The target was a helix-turn-helix transcriptional regulator from Pseudomonadota, possibly a single domain of it.

Target sequence: NVMSDKKEQPPKLTFGKHLARLRDIAGLTLRQVEEATGKDVSNAYLSQLENDKIAKPSPNVLHVLAGLYKTSYEDLMDRAGYLSAENARKAATFAVGDLTP

Starting nanobody (VHH) binder, numbered sequentially along the chain: QVQLVESGGGLVQAGDSLTLSCAASGRTDSLWNMGWFRQHPGKEREFVASIFLPLGRTYYADSVKGRFTISRDDVKNMVYLQMNSLKPEDTAVYYCAAAPKFIRDFGPEEYDYWGQGTQVTVSS

Structure prediction before any mutation:
Amino acid sequence: NVMSDKKEQPPKLTFGKHLARLRDIAGLTLRQVEEATGKDVSNAYLSQLENDKIAKPSPNVLHVLAGLYKTSYEDLMDRAGYLSAENARKAATFAVGDLTP
Amino acid sequence: QVQLVESGGGLVQAGDSLTLSCAASGRTDSLWNMGWFRQHPGKEREFVASIFLPLGRTYYADSVKGRFTISRDDVKNMVYLQMNSLKPEDTAVYYCAAAPKFIRDFGPEEYDYWGQGTQVTVSS
């Protein structure tokens, strides 16, 4: 039993593939997302987003999708790269205030 | 697995306002849609209003638009129907309904859970 077994690491999903997984879990097609959001998220935009063709995803769209998919808006914003500076300030604030717990 | 209980029905005069409440219990985190139907004597249940819980979007039958408002309290698992400018033709048994799925039309067949109904009577 000396064969090296390369254990699969957990799949590393791009941001777009993460969104596609959330939509699959929700059981919605691209058109159903457009309909359910009252066209706040178009079928075409979501398709491009899931295929990683949008360099800077709209925060408003991420807010709507977080609500629809029942997931954390903050997590989506972080995964999309929006929270780097705010996270650093927030983390510094928590480190000062969180010294008491 | 979900129970719905309506309250707030009663006898009122034309022009009055009335608020119905629907308390949901059980696996309420599985619900996508909640709404109200009503049934006039001898007729089929008809759609009144619905709310899509993930995004809070609301929908109304034409006959009540502008007079009725559906709302919710997610902490208390309550859905409300504020009925203003009531008319005798609003007299009916009002039912709360819920579905654990996305609904594209608001036929009664789309809803899985129903309350027992509360009577609203509007006199002239």

All structures and effects described here are unverified predictions from a structural model, not measurements.

Binding with Phe52 to Val was predicted to worsen relative to the starting design, the initial running best. In the binder's CDR2, Phe52 had packed against Ala36 and Leu68 of the target's helices, whereas the mutant could not be placed reliably. Valine is also hydrophobic, but may have been too short to fill this space.

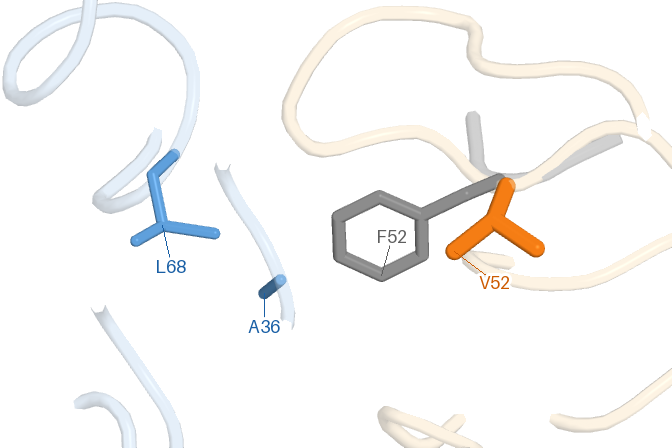
Phe52 to Val, overlaid on the earlier pose near target Ala36 and Leu68, with the old side chain gray, the new one orange and target residues blue. In every panel, a dashed line is a polar contact in that particular model; only those that persist from model to model count as bonds in the text.

The complex bearing Leu55 to Phe and Arg104 to Tyr was likely looser than with the running best. Leu55 in CDR2 had nestled against target Thr37, Val64, Gly67 and Leu68, while Arg104 in CDR3 only grazed target Gln32 and Glu35. The mutant's orientation was uncertain. A ring might have crowded the site of Leu55, although either mutation could have been responsible.

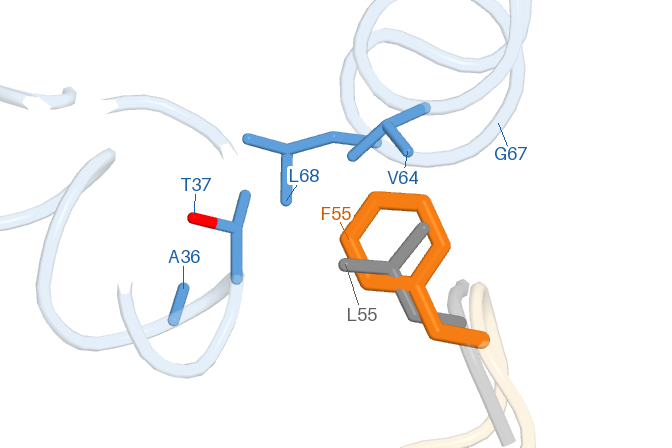
Leu55 to Phe, overlaid on the earlier pose near target Ala36, Thr37, Val64, Gly67 and Leu68.

Introduced into the binder, Pro54 to Ser and Phe102 to Asp compromised the predicted affinity. Pro54 in CDR2 had rested on target Leu68, and Phe102 in CDR3 had covered target Leu28, Gln32, Glu35 and Ala36. No dependable pose emerged. Both mutations removed nonpolar surface, and the aspartate may also have been repelled by target Glu35.

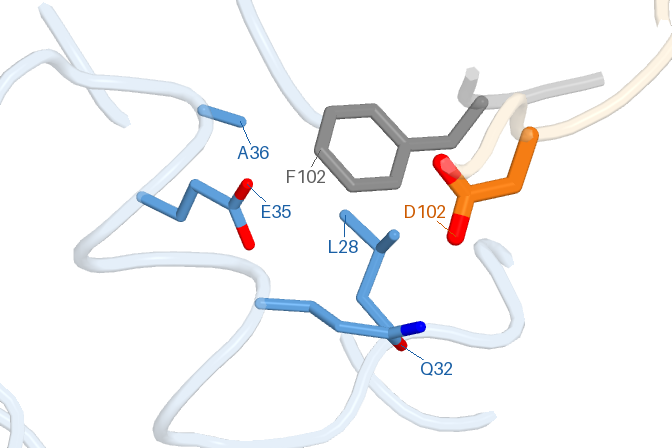
Phe102 to Asp, overlaid on the earlier pose near target Leu28, Gln32, Glu35 and Ala36.

Relative to the running best, the mutant with Trp32 to Tyr and Leu55 to Ile was expected to reduce binding. Trp32 in CDR1 had lain against target Ala26 and Leu28, and the new contacts could not be established. A smaller ring at position 32, or branching nearer the backbone at position 55, may have spoiled a close fit.

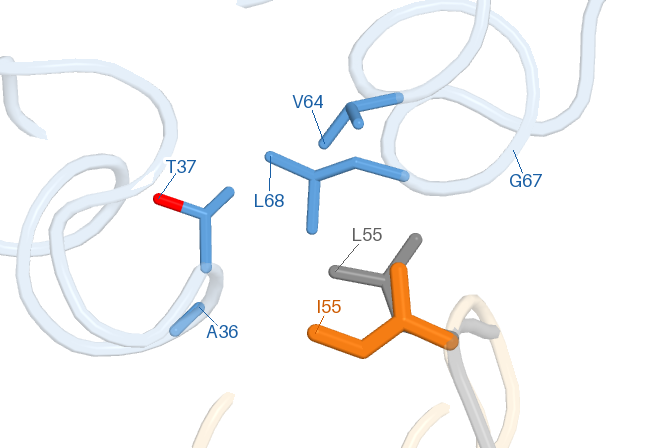
Leu55 to Ile, with target Ala36, Thr37, Val64, Gly67 and Leu68.

Phe52 to Tyr was a predicted loss for binding. The mutation added only a hydroxyl to the ring that had met target Ala36 and Leu68, yet left the binding mode unresolved. These nonpolar side chains offer no hydrogen-bond partner, so the hydroxyl may have been costly to bury or simply too large.

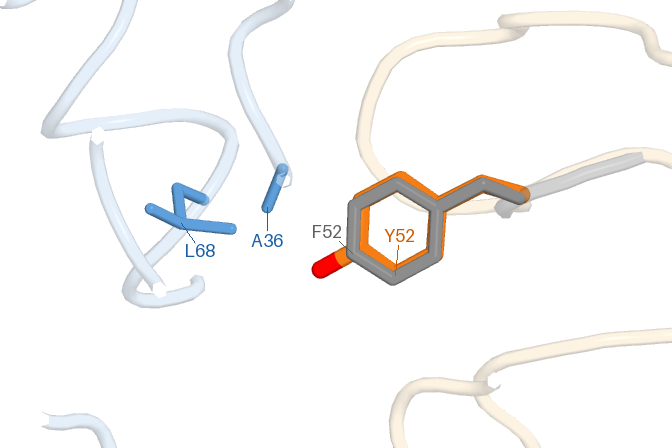
Phe52 to Tyr, overlaid on the earlier pose near target Ala36 and Leu68.

Modelled binding with Arg57 to Lys worsened. Arg57 in CDR2 had made only slight contact with target Ala36, Thr37 and Gly38, where a helix gives way to a loop, so its contacts hardly explained why the mutant lacked a reliable pose. Since lysine keeps the charge, the reach or hydrogen-bonding geometry of arginine may have mattered.

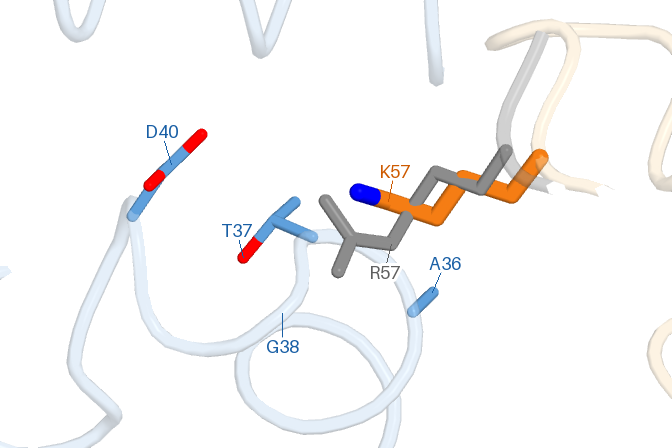
Arg57 to Lys, with target Ala36, Thr37, Gly38 and Asp40.

With Phe52 to Arg and Arg57 to Gln, the complex was likely looser than with the running best. The first mutation put a charge where a ring had met target Ala36 and Leu68, and the second removed the arginine near target Thr37. Either could account for the mutant's uncertain placement.

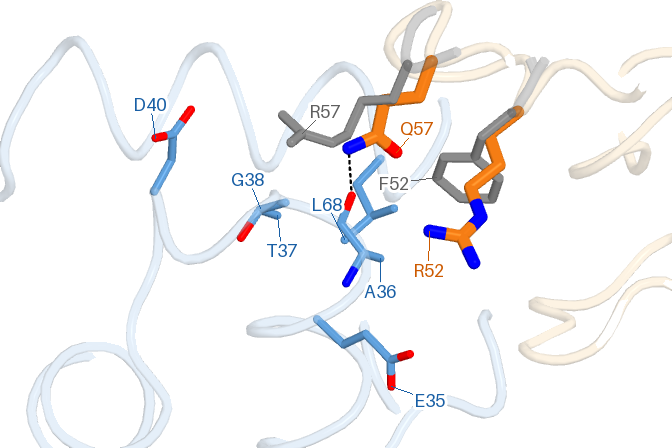
Arg57 to Gln and Phe52 to Arg, with target Glu35, Ala36, Thr37, Gly38, Asp40 and Leu68.

Together, Phe102 to Gln and Arg104 to Glu gave a lower computed affinity. The binder gave up the ring that had covered target Leu28 and Ala36, and gained a negative charge at a position near target Glu35. Lost packing and repulsion were both plausible causes, but the model offered no trustworthy arrangement to examine.

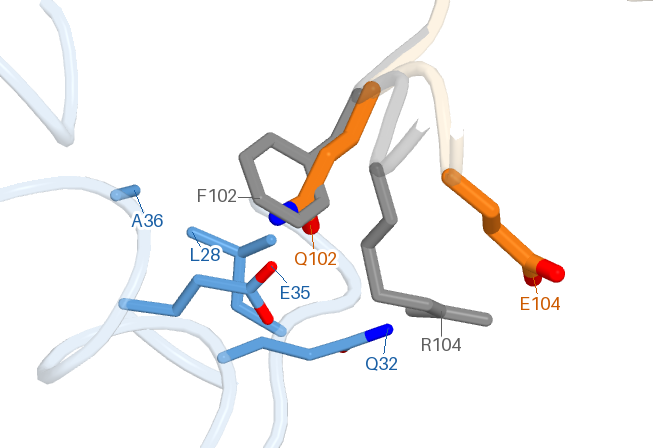
Phe102 to Gln and Arg104 to Glu, overlaid on the earlier pose near target Leu28, Gln32, Glu35 and Ala36.

The Asp29 to Glu mutant did essentially nothing to predicted binding. Asp29 in CDR1 had only brushed Lys70 in a target loop, whereas Glu29 hydrogen-bonded to it through the binder's backbone. Such a bond needs no particular side chain, which may explain why the longer acid brought no advantage. The starting design remained the running best.

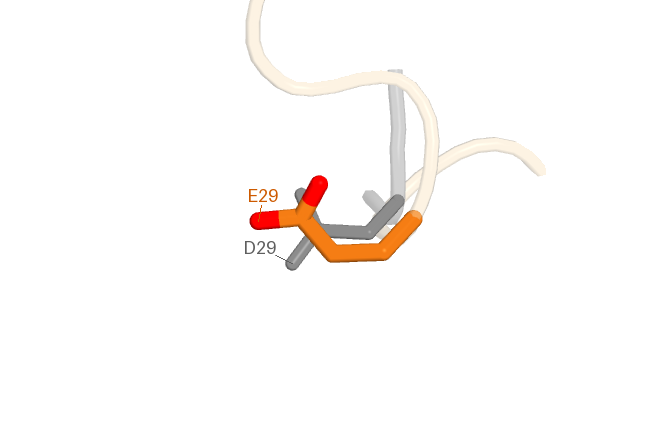
Asp29 to Glu, with no target residue close enough to be drawn.

Leu31 to Arg combined with Phe52 to Leu was an expected loss for binding. Leu31 in CDR1 had lain at the fringe of target Lys70, so arginine there may have brought like charges together. Leucine kept position 52 hydrophobic beside target Ala36 and Leu68, though with less bulk. The pose was ambiguous, and neither mutation could be blamed individually.

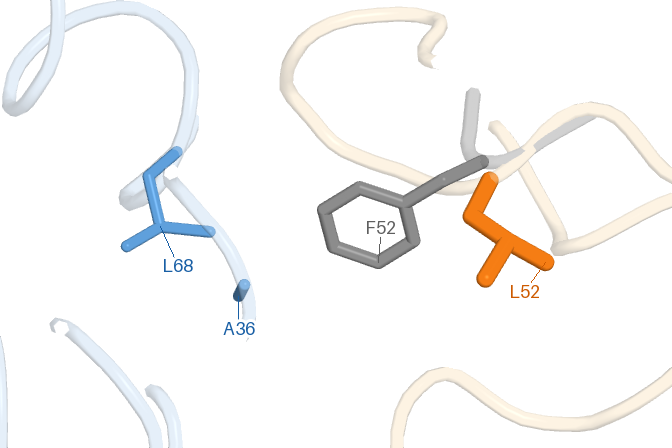
Phe52 to Leu, overlaid on the earlier pose near target Ala36 and Leu68.

Binding with Arg104 to Ser was predicted to improve. Arginine had made glancing contact with target Gln32 and Glu35, and serine retained only a light touch on Glu35. The contacts did not explain the gain, though shedding a long, flexible side chain that contributed little may have helped. This mutant became the running best.

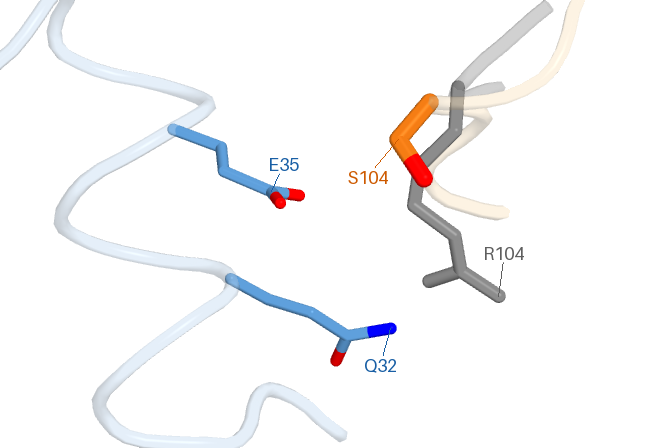
Arg104 to Ser, with target Gln32 and Glu35.

The complex bearing Trp32 to Phe and Phe102 to Asp was likely much looser than with the running best. Both original rings had packed on target Leu28, with Trp32 also reaching target Ala26, and no credible pose survived their replacement. Shrinking one and making the other acidic may have uncovered this nonpolar patch, although their separate effects were unknown.

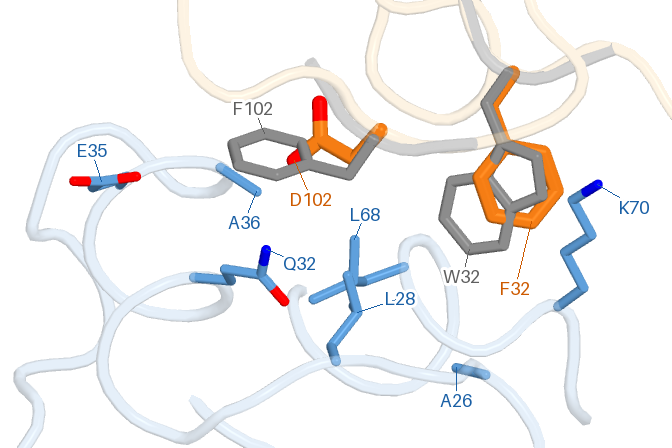
Phe102 to Asp and Trp32 to Phe, overlaid on the earlier pose near target Ala26, Leu28, Gln32, Glu35, Ala36, Leu68 and Lys70.

Introduced alone, Pro54 to Phe severely compromised the predicted affinity. Proline had sat against target Leu68, but the mutant's position on the target was undetermined. Because proline is compact and restrains the backbone, its replacement may have loosened CDR2 or overfilled the site.

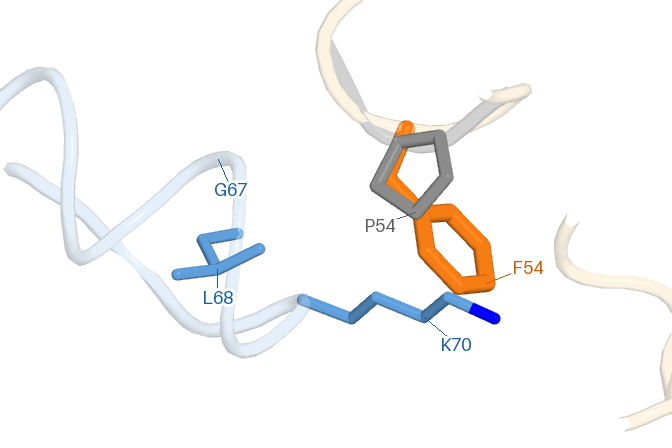
Pro54 to Phe, overlaid on the earlier pose near target Gly67, Leu68 and Lys70.

Relative to the running best, the mutant with Phe52 to Leu and Phe102 to Tyr was computed to improve binding. Tyr102 kept the packing on target Leu28, Gln32 and Ala36 and formed a hydrogen bond to target Glu35, suiting a surface that is partly nonpolar and partly acidic. Leu52 still met target Ala36 but lost target Leu68, which the binder's Trp32 now reached. Leucine was thus tolerated at position 52 in this setting, although the credit could not be divided. Both mutations were carried forward.

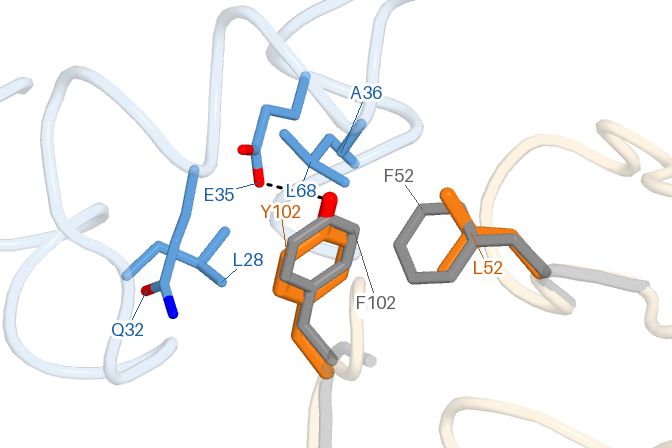
Phe102 to Tyr and Phe52 to Leu, with target Leu28, Gln32, Glu35, Ala36 and Leu68.

Arg57 to Gln was a large predicted loss for binding. In the running best, Arg57 had hydrogen-bonded to the backbone of target Ala36 and packed along target Thr37 and Gly38. The mutant had no well-defined pose. As lysine had also fared poorly, the guanidinium group seemed particularly suited to the backbone carbonyls at this helix end.

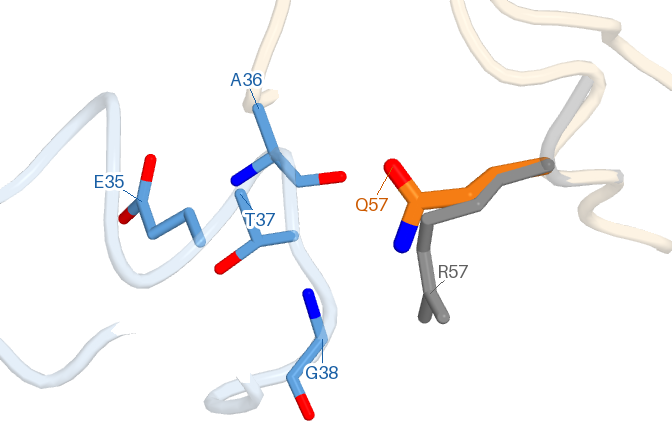
Arg57 to Gln, overlaid on the earlier pose near target Glu35, Ala36, Thr37 and Gly38.

Modelled binding with Asn33 to Phe improved greatly. Neither side chain at this CDR1 position made steady contact with the target. Elsewhere in the binder, however, Tyr102 gained packing on target Glu35 and a hydrogen bond to the backbone of target Ala36, while Ser104 formed a hydrogen bond to target Glu35. The new ring may have acted indirectly by bracing CDR3. This mutant became the running best.

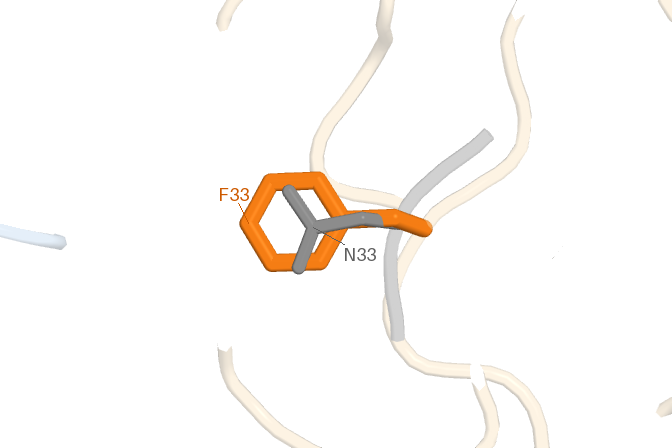
Asn33 to Phe, with no target residue close enough to be drawn.

With Leu55 to Phe and Arg57 to Gly, the complex was likely far looser than with the running best. Leu55 had fitted against target Thr37, Gly67 and Leu68, and glycine removed the side chain that had bonded to the backbone of target Ala36. The mutant could not be positioned with confidence, and crowding, the lost bond or both may have contributed.

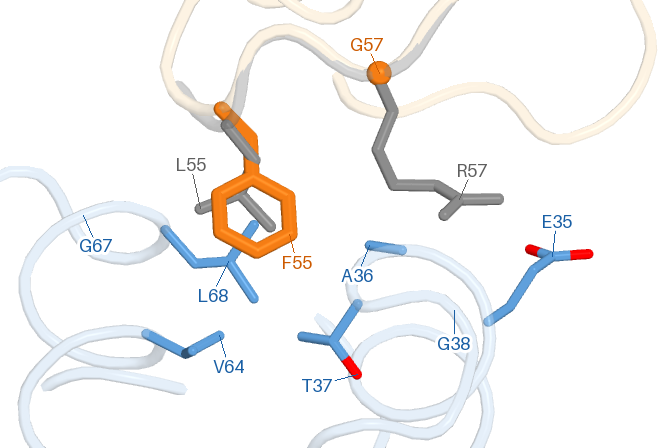
Leu55 to Phe and Arg57 to Gly, overlaid on the earlier pose near target Glu35, Ala36, Thr37, Gly38, Val64, Gly67 and Leu68.

The best design overall carried Asn33 to Phe, Phe52 to Leu, Phe102 to Tyr and Arg104 to Ser. Its interface was modelled with confidence, and it was predicted to bind far better than the starting design.

Final sequence: QVQLVESGGGLVQAGDSLTLSCAASGRTDSLWFMGWFRQHPGKEREFVASILLPLGRTYYADSVKGRFTISRDDVKNMVYLQMNSLKPEDTAVYYCAAAPKYISDFGPEEYDYWGQGTQVTVSS

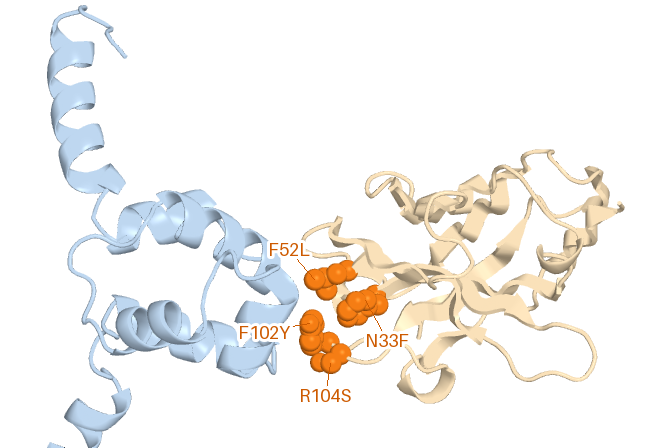
The whole final complex, with the target pale blue, the binder pale orange and side chains differing from the start as orange spheres.

The predictions favored a binder with closely fitted nonpolar contacts: Trp32 on target Ala26, Leu28 and Leu68, Leu52 on target Ala36, Pro54 on target Leu68 and Lys70, and Leu55 on target Thr37, Gly67 and Leu68. Hydrogen bonds completed the interface, from Arg57 and the well-packed Tyr102 to the backbone of target Ala36, from Tyr102 and the small Ser104 to target Glu35, and from the backbone of Asp29 to target Lys70. Phenylalanine was favored at binder position 33, apparently as indirect support.

The predictions argued against replacing the binder's Arg57, even with lysine, and against valine or tyrosine at position 52 and phenylalanine at position 54. Less certainly, because these were tested only in pairs, they disfavored smaller rings at 32, arginine at 31 or 52, changes to Leu55, loss of the ring at 102, and acidic side chains facing target Glu35.